# Study Guide: Matching a Minibinder to a Charged Helical Surface

## The chemical problem

The target is a Toll/interleukin-1 receptor domain-containing protein from Polyangium. The binder is a minibinder, a small helical protein.

Target sequence: MNAPLDIFISYSHTDEAYRVELEKHLSLLRRSGAIRSWHDRQIGAGDEWKRAIDGNLNQAAIILLLVSADFVASEYCYDIELKRAMERRAAGEAVVIPIILRQCDGWQNTPFGAVQALPRDGKPIKSWADPDEAWTDVARGIRRVVEKLRAP

Starting binder, the first baseline: NINEERLDKIVDQAVEALKKYGYSGDYSDKFQDQFAYNMVKAEEAIDTDPEKFEKYFKEMEKLLKEYRDYLESQ

The predicted pose of the binder on its target:
């Protein structure tokens, strides 16, 4: 059995509920030993924001970006974590996957706009009639990446 | 809680089947998608809606049986 692939989830704290739902839909992959997920949830009320890059972001094989207007507006997510994620992608060290949570005009014009997004066709999670179907499509896309990275 | 134990057990069985028969292929992808969907629905209902939990749990059982039967028939 191969060691689990590390996944880092970058998201705005405003989207915590979406991050929780994503983790539920990754549970089968996690329990099977295919992945291990991390996220930076260390911002508490009143806490100063750290400028340091989370170590799991620097080592993850897969970096998930939970895209929303709040993600794009977040100095830490957009200016720090995204920059590092895209550097690692360009170096071939990690696969970066945008997950479109909510309608966000102009996300295609961001540094990750040319990267193939999930769910399919970049349809925002919120726009699906059944969000669990959207998350199922997201989990399938992530599983495909895991399979590709584990191929001999 | 008995329903948590049932859920953990069937998920373990699904994981074991995936490890034994492989993670790839169109039927394996269909199984994983549908099983995970029902698993999340069951988890959401486990403490609040026993009828809903049982509905999704039975679907998980059906999916697992069909997956095993298909792969063993290959």
């Amino acid at each position: 059995m191969n060691a689990p692939l590390d996944i880092f989830i970058s998201y705005s704290h405003t989207d915590e509920a979406y991050r929780v739902e994503l983790e539920k839909h990754l549970s089968l992959l996690r329990r099977s030993g295919a992945i291990r997920s991390w996220h930076d949830r260390q911002i508490g009320a009143g806490d100063e924001w750290k400028r340091a890059i989370d170590g799991n972001l620097n080592q993850a094989a897969i970096i998930l970006l939970l895209v929303s207007a709040d993600f794009v507006a977040s100095e830490y997510c957009y200016d720090i974590e995204l920059k590092r994620a895209m550097e690692r992608r360009a170096a071939g060290e990690a696969v970066v996957i945008p997950i479109i949570l909510r309608q966000c005009d102009g996300w295609q014009n961001t540094p990750f706009g040319a990267v193939q997004a999930l769910p399919r066709d970049g349809k925002p999670i919120k726009s699906w009639a059944d969000p669990d179907e959207a998350w199922t499509d997201v989990a399938r896309g992530i599983r495909r990446v895991v399979e590709k990275l584990r191929a001999p | 809680n008995i329903n948590e134990e049932r859920l953990d057990k069937i998920v373990d069985q699904a994981v074991e089947a995936l490890k034994k028969y492989g993670y790839s292929g169109d039927y394996s992808d269909k199984f994983q998608d549908q099983f995970a969907y029902n698993m999340v629905k069951a988890e959401e209902a486990i403490d609040t809606d026993p009828e809903k939990f049982e509905k999704y749990f039975k679907e998980m059982e059906k999916l697992l049986k069909e997956y095993r039967d298909y792969l063993e028939s290959q």

The target site is a patchwork. Basic target residues (K24, R31, R140, R143, R144) lie among acidic ones (E21, D130, D132, E133, E147), with the greasy L28 close by. A binder must therefore place each charge opposite its complement and still fit closely around the uncharged parts. How can single substitutions improve that match?

The structures are computed models, and whether each substitution helps, hurts or leaves binding unchanged is also a computed judgement, not a measurement.

## D33->A

Problem: Binder D33, on helix 2, forms salt bridges with target R140 and R143 and rests against T136. What happens when alanine replaces it?

Solution: The mutant is predicted to weaken binding greatly, so the baseline stays. A33 keeps only marginal contact with target T136 and R143. Binder D29 picks up a salt bridge with R140, but this does not make up the loss. Losing a negative charge beside two arginines is a likely part of the cost.

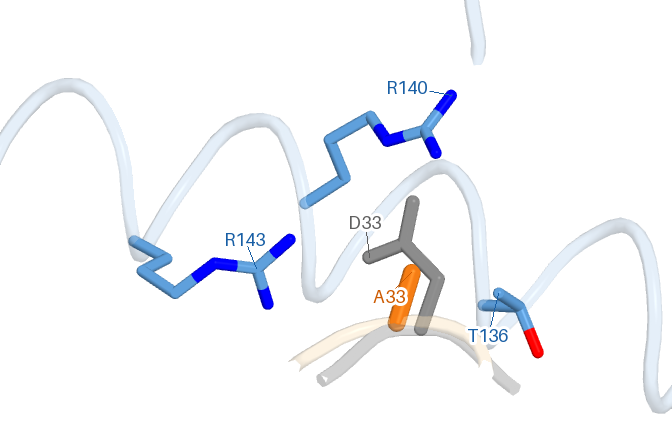
Substitution D33->A with target T136, R140 and R143; the old side chain is gray, the new one orange and the target's residues blue. Each close-up shows one of several predicted models, with close polar atoms joined by dashes; the text follows the consensus of the predictions, so the two can differ.

## E44->R

Problem: Binder E44, on helix 2, sits near target E21 and D132, both acidic. What does reversing its charge to arginine do?

Solution: Predicted affinity rises, and this mutant becomes the new baseline. R44 forms salt bridges with target E21 and D132, where E44 had faced like charges. It now lies near the basic K24, a smaller mismatch. Replacing repulsion with attraction probably explains the gain.

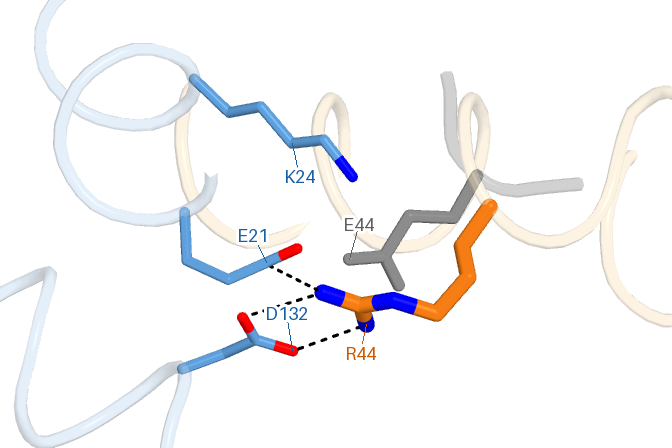
Substitution E44->R with target E21, K24 and D132.

## E43->D

Problem: Next door on helix 2, binder E43 only grazes target K24. Does a shorter acid serve as well?

Solution: The substitution is predicted to be neutral, and the baseline is kept. D43 has no steady contact with the target, so a slight touch is all that is lost. That touch probably contributes little.

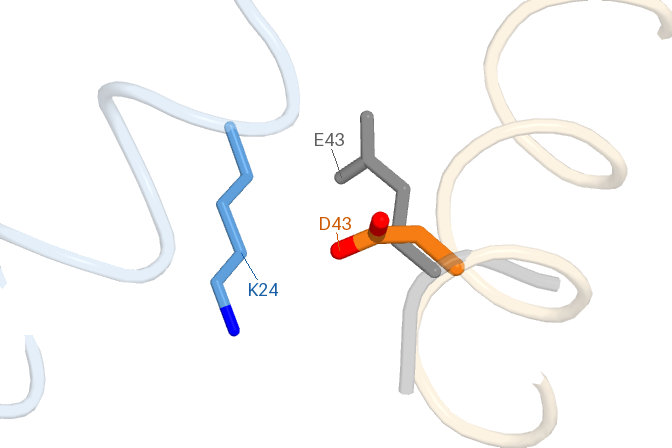
Substitution E43->D with target K24.

## S28->A

Problem: Binder S28, on helix 2, has no lasting contact with the target. Does removing its hydroxyl matter?

Solution: Binding is predicted to stay about the same, and the baseline does not change. A28 makes no steady contact either. Binder K19 loses its contact with target M1, apparently at little cost.

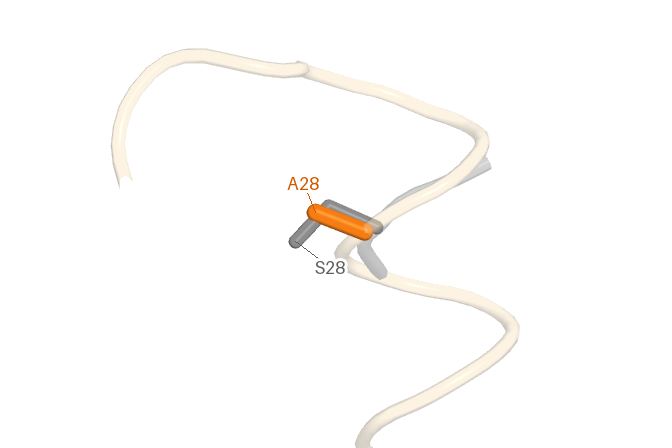
Substitution S28->A, with no target residue close enough to be drawn.

## Y37->H

Problem: Binder Y37, on helix 2, hydrogen-bonds to target D130 and lies against D130, D132 and E133. Can histidine, a smaller aromatic ring, take over?

Solution: No: predicted affinity falls sharply, and the baseline stands. H37 keeps its contact with target D132 but loses the hydrogen bond and its contacts with D130 and E133. The smaller side chain probably cannot cover the same surface.

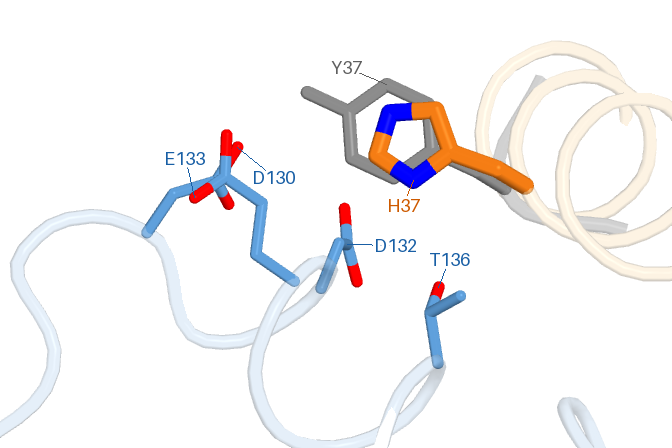
Substitution Y37->H with target D130, D132, E133 and T136.

## D33->P

Problem: Return to binder D33, with its salt bridges to target R140 and R143. What if the replacement is proline, which has no charge and a rigid backbone?

Solution: This mutant is predicted to be neutral, so the baseline is retained. P33 touches target R140 but forms no salt bridge. Elsewhere, binder Y23 gains a hydrogen bond to S32 and the backbone of G25 gains one to E147, while V11, Q32 and the backbone of D29 each lose a contact. These gains may offset the losses, but the contacts do not settle why proline is tolerated when alanine is not.

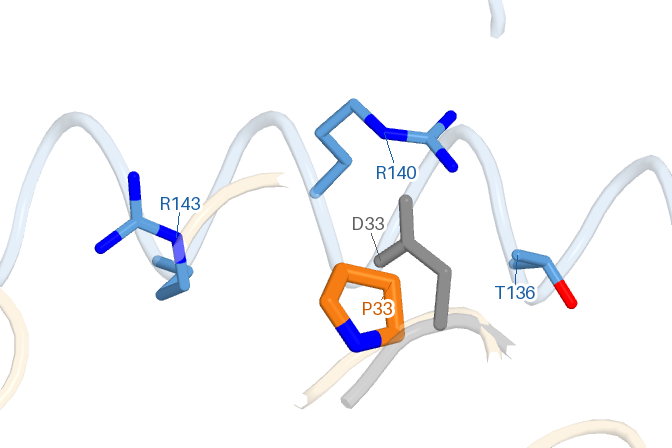
Substitution D33->P with target T136, R140 and R143.

## V15->A

Problem: Binder V15, on helix 1, lies against target R31 and S32. What does trimming it to alanine do?

Solution: The substitution is predicted to be beneficial, and the mutant becomes the new baseline, carrying both V15->A and E44->R. A15 still touches target R31 and S32, and binder L18 gains contact with S32, while D33 loses its contact with R140 but keeps its salt bridge there. A smaller side chain may allow a closer fit.

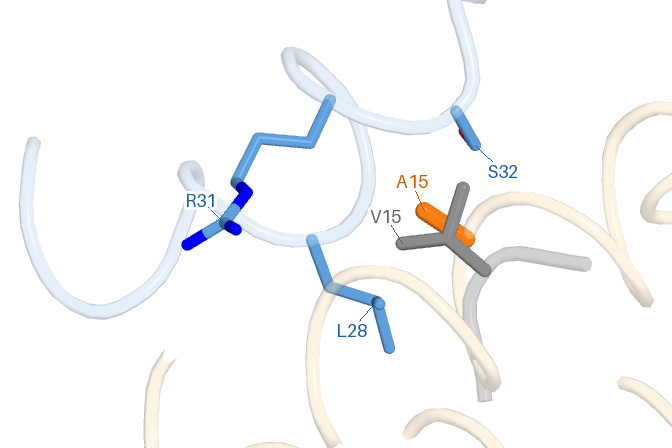
Substitution V15->A with target L28, R31 and S32.

## E61->Q

Problem: Binder E61 is on helix 3, with no steady contact with the target. Does neutralizing its charge change anything?

Solution: Binding is predicted to be essentially unchanged, and the baseline remains. Q61 has no steady contact either, which fits a position outside the interface.

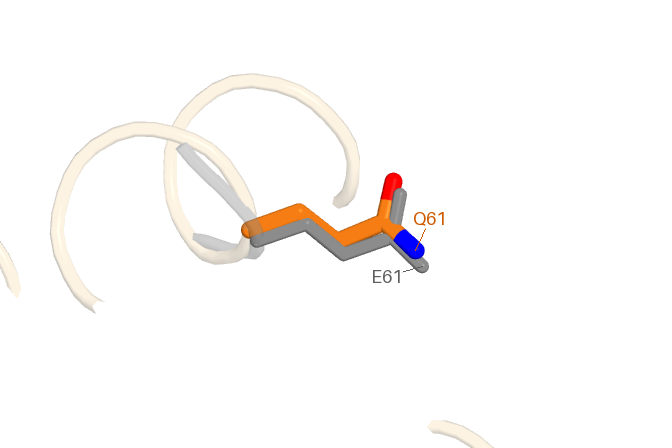
Substitution E61->Q, with no target residue close enough to be drawn.

## A36->I

Problem: Binder A36, on helix 2, just brushes target H25. Would a larger greasy side chain use the space better?

Solution: It is predicted to weaken binding, so the baseline holds. I36 does reach target H25 and L28, but binder Y23 loses contact with S32 and V40 loses contact with K24. The added bulk probably disturbs the surrounding fit.

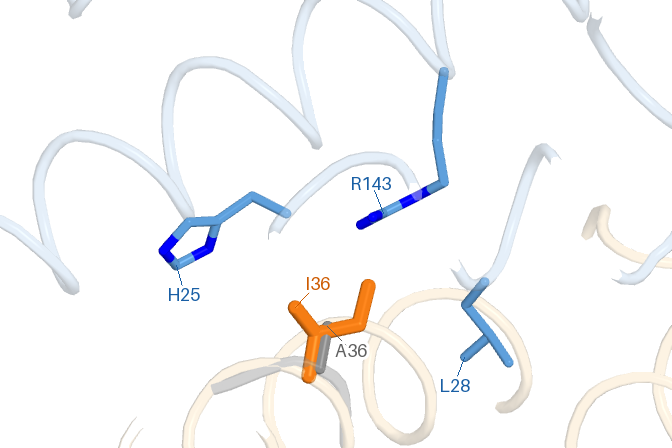
Substitution A36->I with target H25, L28 and R143.

## Q32->L

Problem: Binder Q32, on helix 2, contacts target R143. What happens when leucine, similar in size but nonpolar, replaces it?

Solution: Predicted affinity falls, and the baseline stays. L32 keeps the contact with target R143 and adds one with L28, while binder Y23 loses its contact with S32. A polar side chain may simply suit the neighborhood of an arginine better.

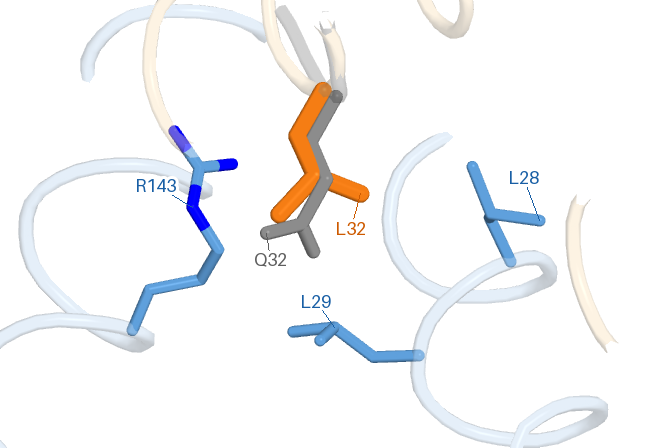
Substitution Q32->L with target L28, L29 and R143.

## D33->Q

Problem: Glutamine at binder position 33 is polar but uncharged. Is polarity enough beside target R140 and R143?

Solution: Apparently not: the mutant is predicted to be strongly deleterious, and the baseline is unchanged. Q33 touches target R140, but both salt bridges are gone, as is the hydrogen bond from the backbone of binder D29 to R143. Loss of charge is again a plausible factor, though the proline result shows that it is not the whole story.

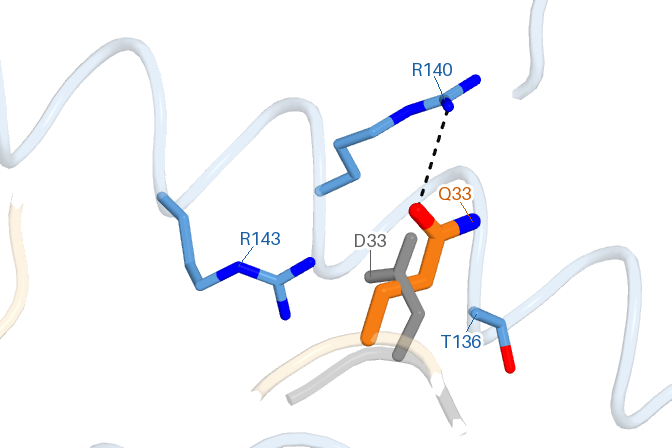
Substitution D33->Q with target T136, R140 and R143.

## Y23->S

Problem: Binder Y23, in the loop between helices 1 and 2, lies against target S32 and A34. How much does its large ring matter?

Solution: Little, it seems: the substitution is predicted to be neutral, and the baseline is kept. S23 gives up both contacts and only skims target E147, while binder Q32 gains contact with L28. The ring's contacts may be worth little here.

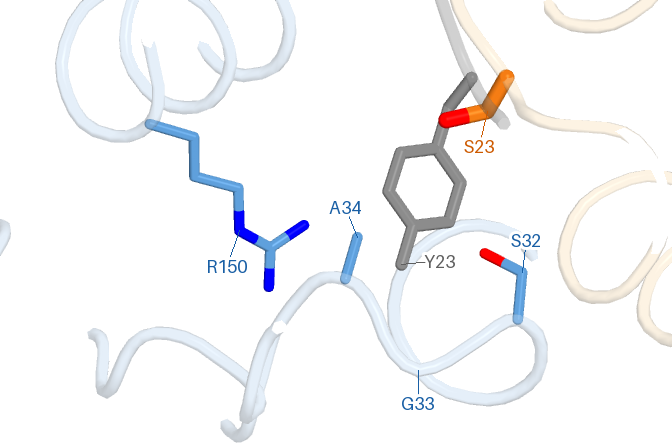
Substitution Y23->S with target S32, G33, A34 and R150.

## A15->W

Problem: Binder A15 now sits against target R31 and S32. Can this spot hold the largest aromatic side chain?

Solution: Predicted affinity falls steeply, and the baseline stands. The model gives no reliable placement for W15, so its contacts cannot be read. Excess bulk is the likeliest problem.

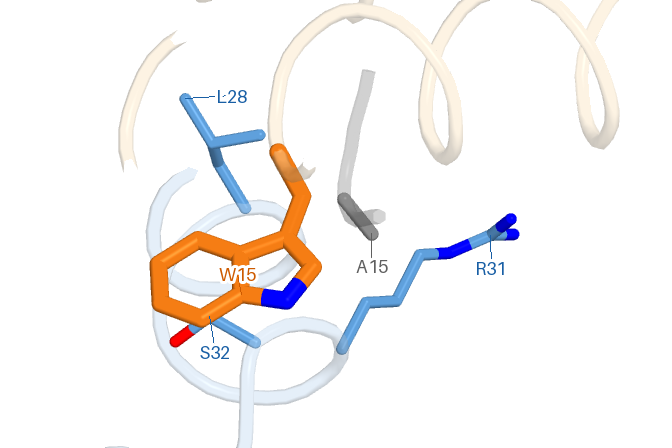
Substitution A15->W with target L28, R31 and S32.

## D33->E

Problem: Glutamate keeps the negative charge at binder position 33 on a longer side chain. Is it an equal substitute?

Solution: It is predicted to weaken binding, though less drastically than alanine or glutamine, and the baseline remains. E33 preserves the contact with target T136 and the salt bridges with R140 and R143. The backbone of binder D29, however, loses its hydrogen bond to R143. The extra length may upset the local fit, so charge alone does not seem to be enough.

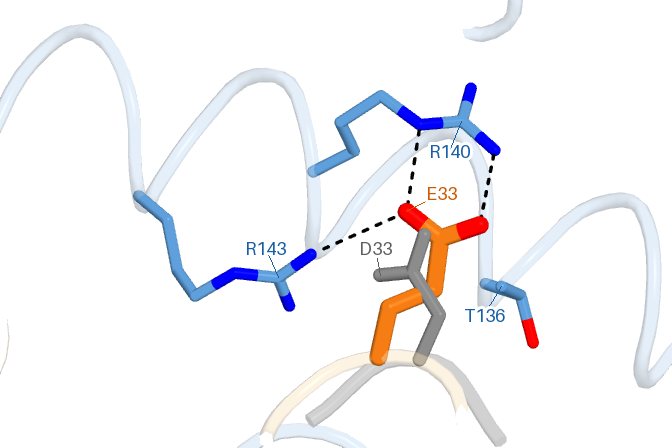
Substitution D33->E with target T136, R140 and R143.

## M39->I

Problem: Binder M39, on helix 2, lightly touches target K24, S27 and L28. Does a branched, stiffer side chain do as well?

Solution: The mutant is predicted to be deleterious, so the baseline is retained. I39 still grazes target S27 and L28 but not K24, and binder Q32 gains contact with L28. These small changes do not clearly explain the drop; the change of shape may matter.

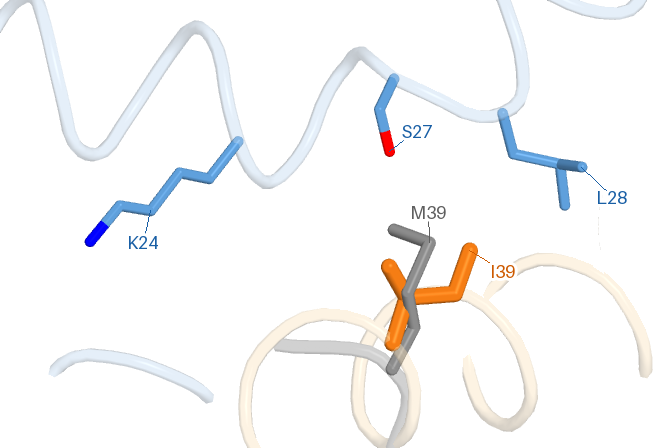
Substitution M39->I with target K24, S27 and L28.

## D29->V

Problem: Binder D29, on helix 2, forms salt bridges with target R143 and R144, and its backbone hydrogen-bonds to R143. It also lies near the acidic E147. What does an uncharged valine do?

Solution: It is predicted to weaken binding severely, and the baseline does not move. V29 only skims target R144 and E147; the salt bridges and the backbone hydrogen bond are gone. Relief from E147's like charge evidently does not compensate for losing the attraction to two arginines.

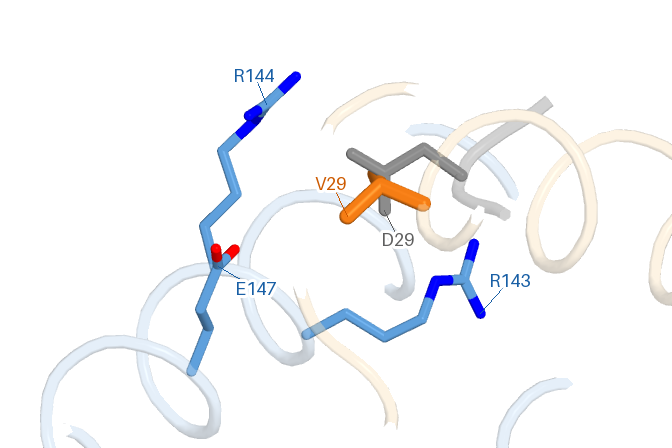
Substitution D29->V with target R143, R144 and E147.

## A15->M

Problem: Methionine is long but flexible. Can binder position 15 accept it?

Solution: Predicted affinity falls, and the baseline stays. M15 keeps target R31 and S32 and adds L28. Yet binder D8 loses its salt bridge with R31, and L18 loses its contacts with L28 and S32. The larger side chain probably displaces useful neighbors.

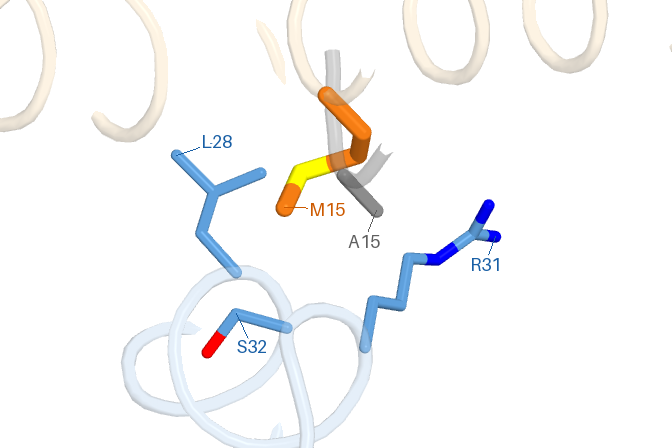
Substitution A15->M with target L28, R31 and S32.

## A14->L

Problem: Binder A14, on helix 1, hardly reaches target L28. Would leucine make a better greasy partner?

Solution: No: the substitution is predicted to be highly deleterious, and the baseline holds. L14 does meet target L28, and binder D33 gains contact with R140, so the listed contacts do not explain the loss. Crowding is one possibility.

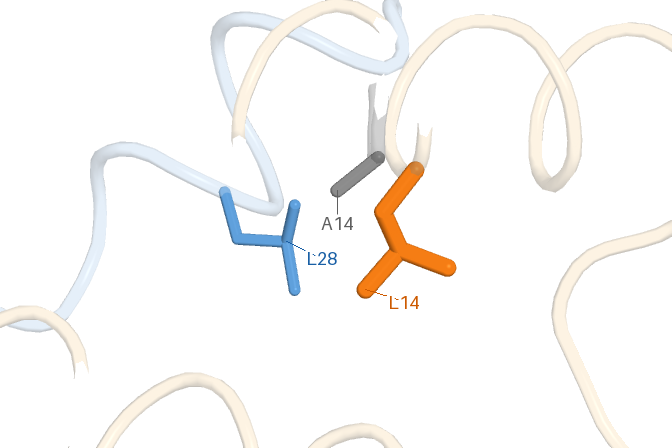
Substitution A14->L with target L28.

## E43->P

Problem: Binder E43 tolerates aspartate. Does it also tolerate proline, which cannot supply the usual backbone hydrogen bond within a helix?

Solution: This one is predicted to weaken binding, leaving the baseline as it was. P43 has no steady contact with the target, and the backbone of binder D29 loses its hydrogen bond to R143, despite new contacts from M39 to L28 and V40 to D132. Disturbance of helix 2 is a reasonable inference.

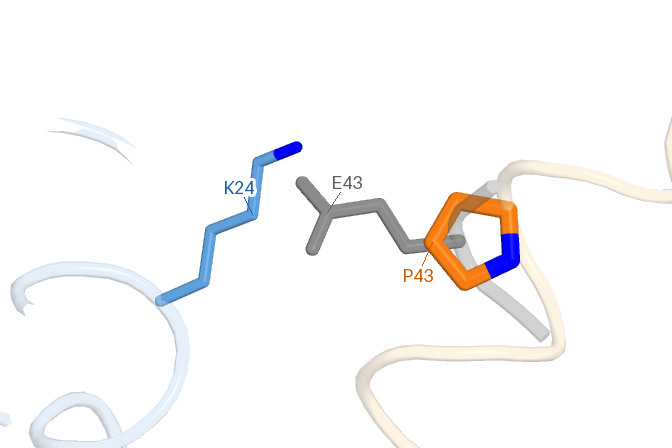
Substitution E43->P with target K24.

## The final design

The overall best design is the last baseline, the starting binder with E44->R plus V15->A. It is predicted to bind far better than the start.

Final binder sequence: NINEERLDKIVDQAAEALKKYGYSGDYSDKFQDQFAYNMVKAERAIDTDPEKFEKYFKEMEKLLKEYRDYLESQ

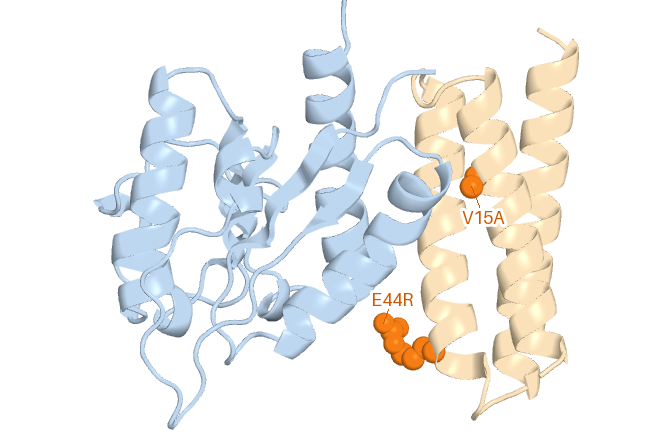
The whole final complex, with the target pale blue, the binder pale orange and the side chains that differ from the start shown as orange spheres.

## What this target wants from a binder

The predictions favor charges matched to their surroundings. Facing target R140, R143 and R144, binder positions 29 and 33 are best kept as aspartate. Valine at 29 fares very badly; at 33, alanine, glutamine and even glutamate are worse. Proline at 33 is the unexplained exception, predicted neutral in an earlier baseline. Near target E21 and D132, position 44 favors a positive arginine over glutamate.

Position 37 favors tyrosine, whose reach to target D130, D132 and E133 histidine does not match. Position 32 favors polar glutamine over leucine.

Close to target L28, R31 and S32, small side chains do best. Position 15 favors alanine over valine, methionine or tryptophan, and alanine also beats the larger side chains tried at 14 and 36. Extra contact with L28 is therefore no guarantee of a gain. Methionine is preferred to isoleucine at 39, for reasons that remain unclear.

Positions 23, 28 and 61 tolerate the substitutions tried, and 43 accepts aspartate but not proline. Binder D8, D12, L18, K19, V40 and K41 also touch the target in the final model, but none was varied, so their importance remains open.

The things to avoid are lost charge opposite the arginines, like charges face to face, and bulk added where the helices already fit closely.